Editing a minibinder against curlin

The target was curlin from Alphaproteobacteria, possibly a single domain of it: MTFSILKTATASLVLAAAFSAPAMANCNSAYLEQWGGGNGVAIEQYGFCNGTSVIQNGWGNTTMTFTDGAFNTTAIGQQGYGNEAYTAQGGVGNATGIAQFGRNNRADTTVGGRNNAVGVIQVGNGNSAETRQYGSGNVALIIQD

The starting binder had 63 residues: MKEEREEIFKFAAGFFFEYAKKSGYDRVKLIYEKEENNKRERYVFIASLEEAEKIAEEVLKKR

Structure prediction before any mutation:
Amino acid sequence: MTFSILKTATASLVLAAAFSAPAMANCNSAYLEQWGGGNGVAIEQYGFCNGTSVIQNGWGNTTMTFTDGAFNTTAIGQQGYGNEAYTAQGGVGNATGIAQFGRNNRADTTVGGRNNAVGVIQVGNGNSAETRQYGSGNVALIIQD
Amino acid sequence: MKEEREEIFKFAAGFFFEYAKKSGYDRVKLIYEKEENNKRERYVFIASLEEAEKIAEEVLKKR
Repeated sequence: MTFSILKTATASLVLAAAFSAPAMANCNSAYLEQWGGGNGVAIEQYGFCNGTSVIQNGWGNTTMTFTDGAFNTTAIGQQGYGNEAYTAQGGVGNATGIAQFGRNNRADTTVGGRNNAVGVIQVGNGNSAETRQYGSGNVALIIQD
Repeated sequence: MKEEREEIFKFAAGFFFEYAKKSGYDRVKLIYEKEENNKRERYVFIASLEEAEKIAEEVLKKR
């Protein structure tokens, strides 16, 4: 009466690890083109399948983007001198487009929620826009010249 | 020079218009501000995407 039976570890532990393991890529994407000099970009993306694209053509332009969510898209285009674009997107399926032409234009956009879109188009000098969108299905466009 | 402005416009502003159209929006809340004679004027109205895009393109042509 001194016998004992030992069982080995089961495959169920392996299956649990497979479900919790990083089996999928986040599919976030970032694209940057810079032409000229002294241009700066900072792109932060958290979550799933977010996309951020930036083109800077000129001097001293600054772009800073923050995204935390899923399927959010940001497109920033700057041509000229000292233009500034700041974006924050949170939630699902939001879109931000910023186009700046000239000198010292500033755009500061914040989007939260689902399926919202904001566009900012600035032409000239010293234009300033600050936008905040929250909720679902809001679409706004700001044009300054 | 003009090709570069149009390319950047399509990259960012054109993206906004295409996204809105594909998402089923046909109107947009348009906030249009312009400086004239050292005075800043501000207009807020509802526009179709087509009208908004035409306004944006005309503004780009000015400078």

The site was a largely nonpolar face of the target's strands. The binder's first helix lay across it, its first strand paired with the target's backbone from Val139 to Asp145, and its second helix reached target Phe101, Val123 and Ile143. All structures and outcomes here were computed from modelled interfaces, and none was measured.

The first mutant combined F11I, F15E, F16R and L60I, and its predicted binding trailed the starting design's by far. No reliable bound structure emerged. Binder Phe15 had covered target Ala75 and Ala95, and Phe16 a patch including Val118, Gly119 and Leu141. Burying charges there would probably be costly, though no edit was tested alone.

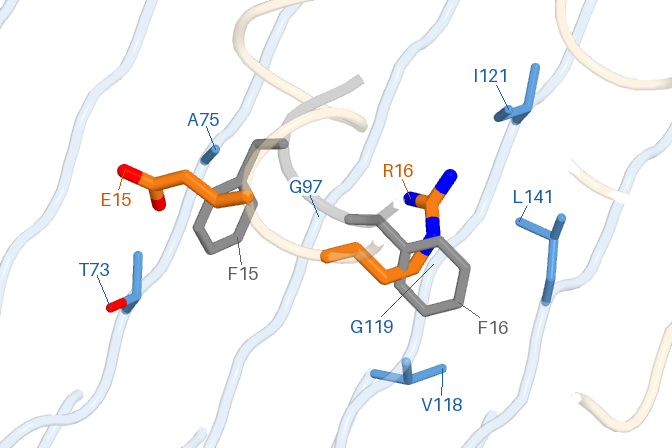
F16R and F15E near target Ala75, Val118, Gly119 and Leu141, with old side chains gray, new ones orange and target residues blue. Dashes in these pictures mark polar contacts in a single prediction; only those that persist from model to model count as bonds in the text.

E4D, Y32L, E33A and A56L left the binder a much weaker one in the prediction, without a trustworthy placement. Binder Glu4, Tyr32 and Glu33 had hydrogen-bonded to target Asn57, Asp145 and Gln144, respectively. Leucine and alanine side chains cannot make such bonds, which may have contributed.

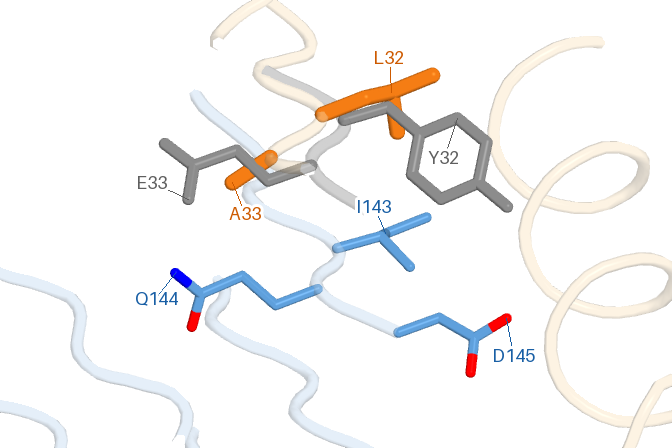
E33A and Y32L beside target Ile143, Gln144 and Asp145.

In the computational screen, A12Y, Y19N, V28I and K34Y were predicted to weaken binding sharply. Binder Tyr12 reached the backbone of target Gly97 and Val120, but the neighboring Phe9 and Phe11 lost contacts, suggesting that the bulky ring displaced the helix. Binder Asn19 also lacked the old tyrosine's hydrogen bond to target Gly93.

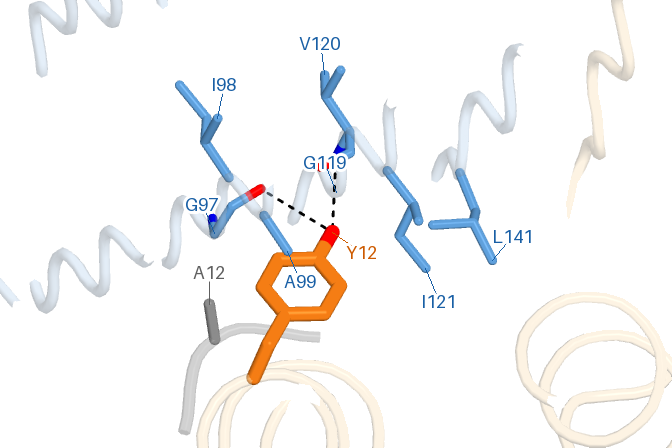
A12Y among target Gly97, Ala99, Val120 and Ile121.

For R5E with F9Y, the predicted binding outlook was positive, and both edits were carried forward. Binder Glu5 touched target Gln79 as well as Phe101, which Arg5 had already contacted. Binder Tyr9 only grazed Phe101, where Phe9 had rested, and Glu4 lost its bond to target Asn57. These mixed changes did not clearly explain the gain.

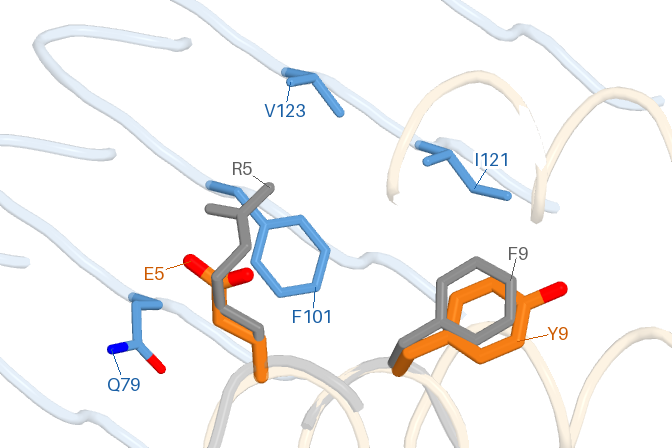
R5E and F9Y near target Gln79, Phe101 and Ile121.

Predicted binding by the Y19R, L30Q, I31V and R63Y mutant fell far behind that of the running best, and the model could not place it with confidence. Binder Leu30 had sat against target Leu141 and Ile143, and Tyr19 against Ala95 and Ala117. Glutamine and arginine were probably too polar for those surfaces.

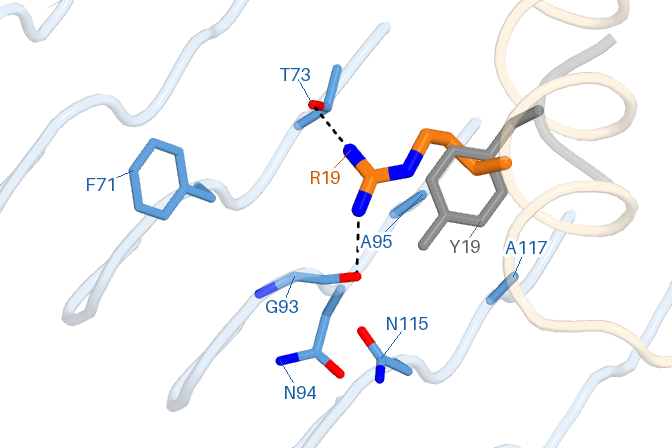
Y19R near target Gly93, Ala95 and Ala117.

F17M and E33H made for a much weaker predicted binder, also with no dependable complex. Binder Phe17 had leaned on target Leu141, while Glu33 had hydrogen-bonded to target Gln144 from within the paired strand. Losing either the rigid ring or the carboxylate could have been responsible.

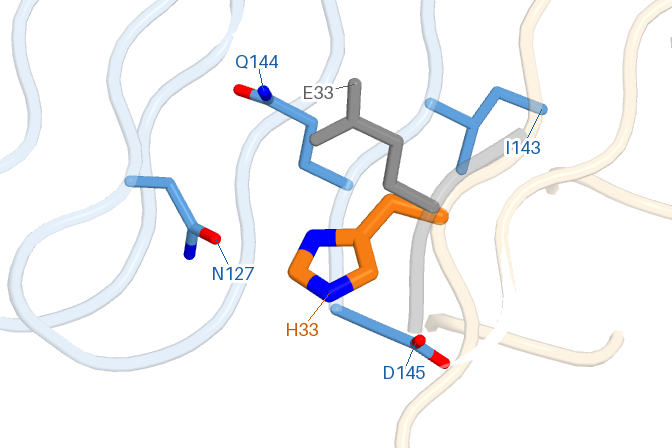
E33H beside target Ile143, Gln144 and Asp145.

The screen predicted that F11Y with F16Q would weaken binding greatly. Binder Tyr11 kept only target Ile55 from a wider patch. Binder Gln16 retained target Val118 and Gly119 but lost Ala117 and the stretch from Val139 to Leu141. A flexible amide seemed a poor substitute for a flat ring spanning two strands.

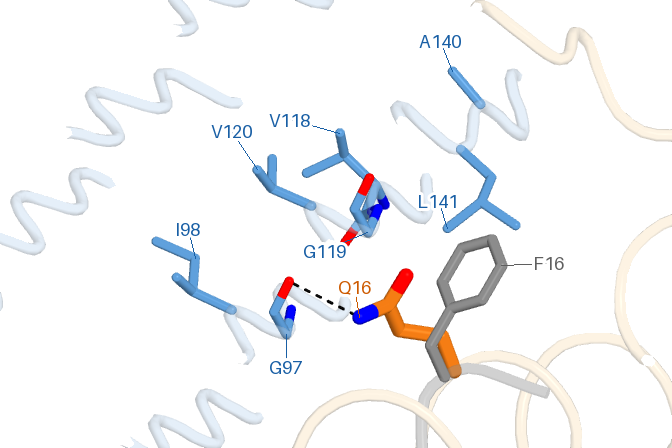
F16Q over target Val118, Gly119, Ala140 and Leu141.

The computed outlook for E35R, R40K, L60F and R63N was for stronger predicted binding, and this mutant became the running best. Binder Phe60 met target Phe101, as the leucine had, and Tyr9 settled against it too, so an aromatic cluster may have helped. Binder Asn63 kept target Val123, and Lys40 kept the bond to target Asn127. Binder Arg35 put a positive charge near target Asp145, though its recognizable bond was through the backbone.

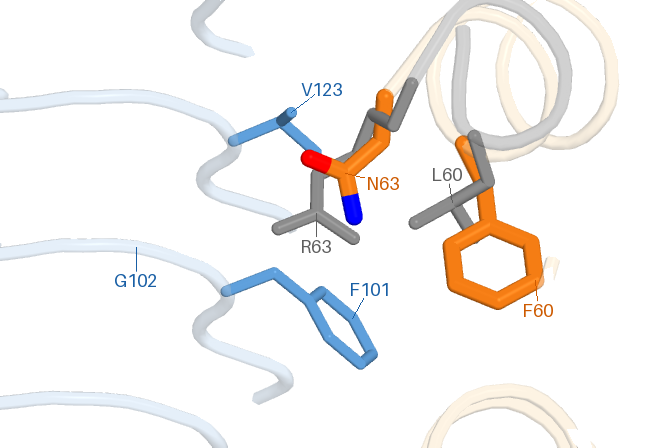
R63N and L60F near target Phe101 and Val123.

Binding by the E5Q and R35F mutant was predicted to trail that of the running best. Binder Gln5 kept target Gln79 but lost Phe101. Binder Phe35 still paired with the backbone of target Asp145, while Lys40 lost its bond to target Asn127. Removing a positive charge beside the target's acidic end may also have hurt.

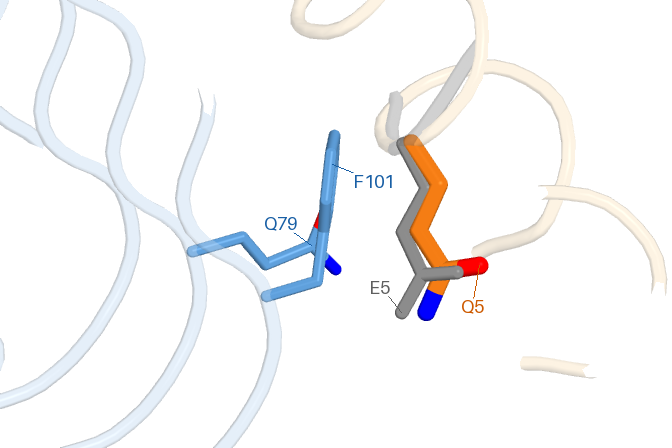
E5Q beside target Gln79 and Phe101.

E33N and R35Y were predicted to leave the binder weaker. Both positions kept their backbone bonds, but binder Asn33 no longer hydrogen-bonded to target Gln144, perhaps because it was too short. Strand pairing alone apparently did not capture everything these positions contributed.

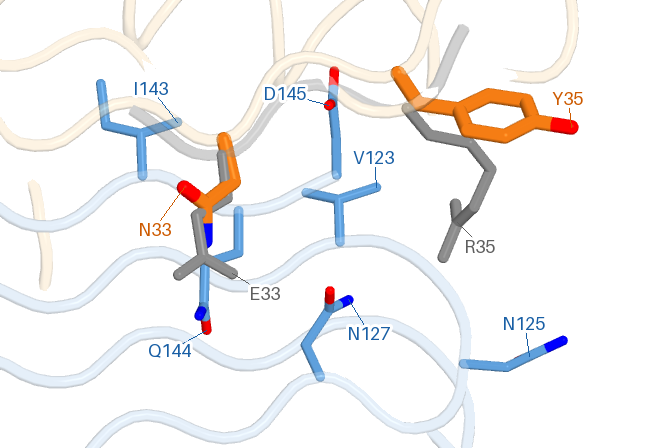
E33N and R35Y near target Ile143, Gln144 and Asp145.

In the screen, F15T with I31F was predicted to weaken binding. Binder Phe31 reproduced the isoleucine's backbone bonds and its contact with target Ile142. Binder Thr15, however, held only target Ala75, giving up Thr73, Ala95 and Thr96. That lost coverage was the likelier cause, since small target side chains leave room that a large ring can fill.

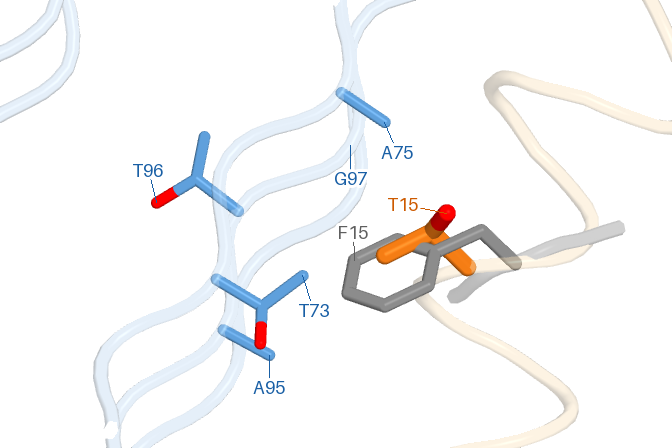
F15T over target Thr73, Ala75, Ala95 and Thr96.

For A12L, A13T, R35P and A56T, the predicted binding outlook was very negative. Binder Leu12 touched more of the target than alanine had, but Tyr9 and Phe11 lost contacts, echoing the tyrosine at position 12. Binder Thr13 only brushed target Ile121. Binder Pro35, which has no backbone NH to donate, lost the hydrogen bond to target Asp145.

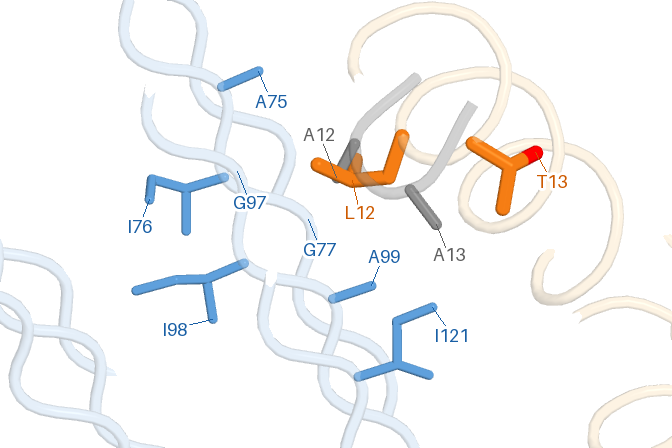
A12L and A13T near target Ile76, Ala99 and Ile121.

Predicted binding by the E7K, F11A, Y25R and F45Y mutant surpassed that of the running best, which it replaced. Binder Lys7 formed a salt bridge with target Glu33, where the old glutamate had no lasting contact. That plausibly helped offset Ala11 giving up most of the phenylalanine's packing around target Ile55 and Ile76. Binder Arg25 stayed on target Gly137 and Val139 without the tyrosine's bond to Asn115, and position 45 remained outside the interface.

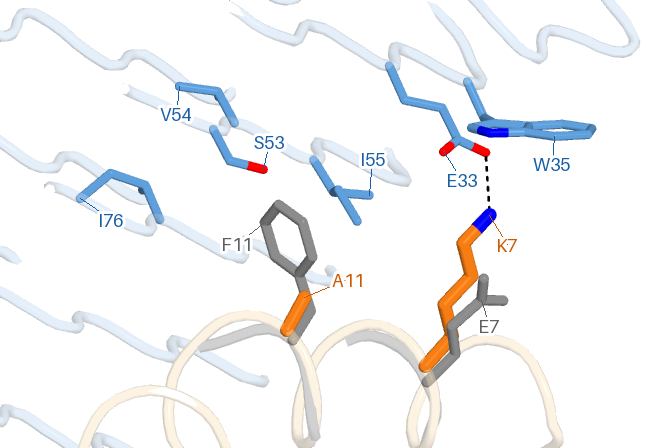
F11A and E7K near target Glu33, Ile55 and Ile76.

F16I, Y19S, R25M and F60Q gave a far weaker predicted binder. Binder Ile16 shifted toward target Ala95, Thr96 and Gly97 and lost the Val139 to Leu141 stretch, while Ser19 no longer bonded to target Gly93. Binder Met25 added target Asn115 and Gln60 kept Phe101, but Tyr9 left Phe101. The lost aromatic packing probably outweighed anything gained.

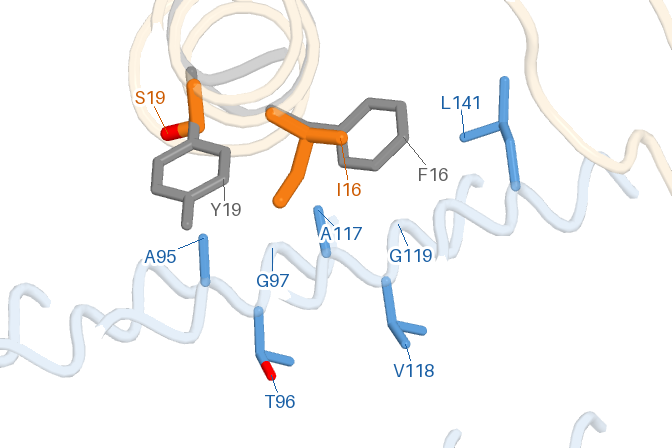
F16I and Y19S near target Ala95, Gly97, Val118 and Leu141.

In the screen, F16Y, V28L, F60Y and K62Y were predicted to weaken binding. Binder Tyr16 gained a hydrogen bond to the backbone of target Ala140 but lost Val139, and Leu28 lost Ala140. Binder Tyr60 stayed on target Phe101. Replacing binder Lys62 removed a salt bridge with target Asp145, a plausible part of the cost.

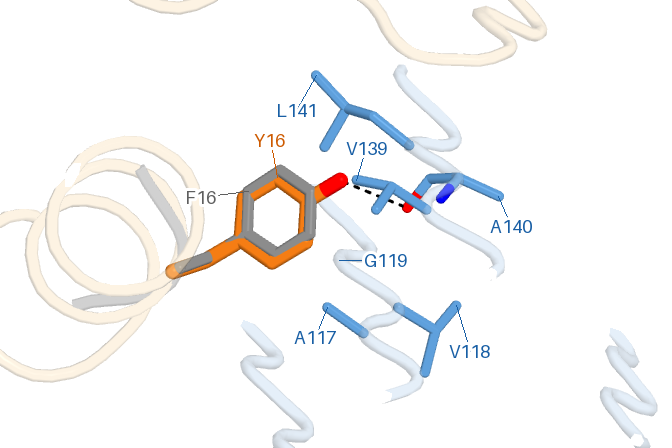
F16Y over target Val118, Val139, Ala140 and Leu141.

The computed outlook for K34R, R35Y, V59Y and F60W was for much weaker predicted binding. Binder Tyr59 gained hydrogen bonds to target Asp145 and Trp60 kept Phe101, but Tyr35 lost its backbone pairing with Asp145. Binder Lys40 also left target Asn127, and binder Ile55 left target Ile143. The larger rings may have crowded this end of the interface.

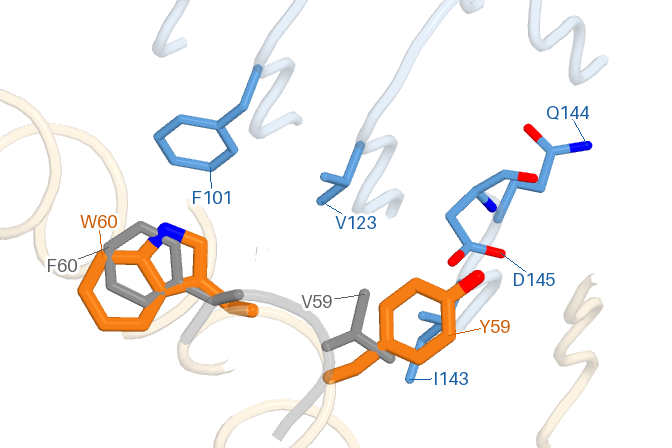
V59Y and F60W near target Phe101, Val123, Ile143 and Asp145.

The best design overall carried R5E, E7K, F9Y, F11A, Y25R, E35R, R40K, F45Y, L60F and R63N, and was predicted to bind far better than the start, with a confidently modelled interface: MKEEEEKIYKAAAGFFFEYAKKSGRDRVKLIYEKRENNKKERYVYIASLEEAEKIAEEVFKKN

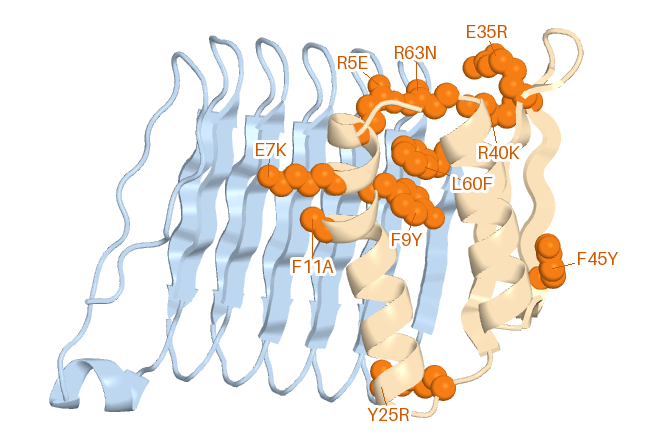
The final complex, with the target pale blue, the binder pale orange and side chains that differ from the start as orange spheres.

Because edits came in groups, the lessons for individual positions remain inferences. The predictions favored a binder strand paired with target Val139 through Asp145, with a nonpolar Leu30 against the target and binder Glu33 reaching target Gln144. On the first helix they favored Phe15, Phe16 and Tyr19 covering the target's small side chains, with alanines at 12 and 13 where the fit seemed tight. Position 11 could do without its ring, at least alongside the accompanying edits.

Around the edges, the predictions favored binder Tyr9 and Phe60 on target Phe101, Lys7 opposite target Glu33, and Lys62 and Arg35 near target Asp145. They argued against charged or small replacements for the central rings, extra bulk at 12 or 59, and proline or aromatics at 35. New contacts repeatedly failed to improve predicted binding when established ones were lost.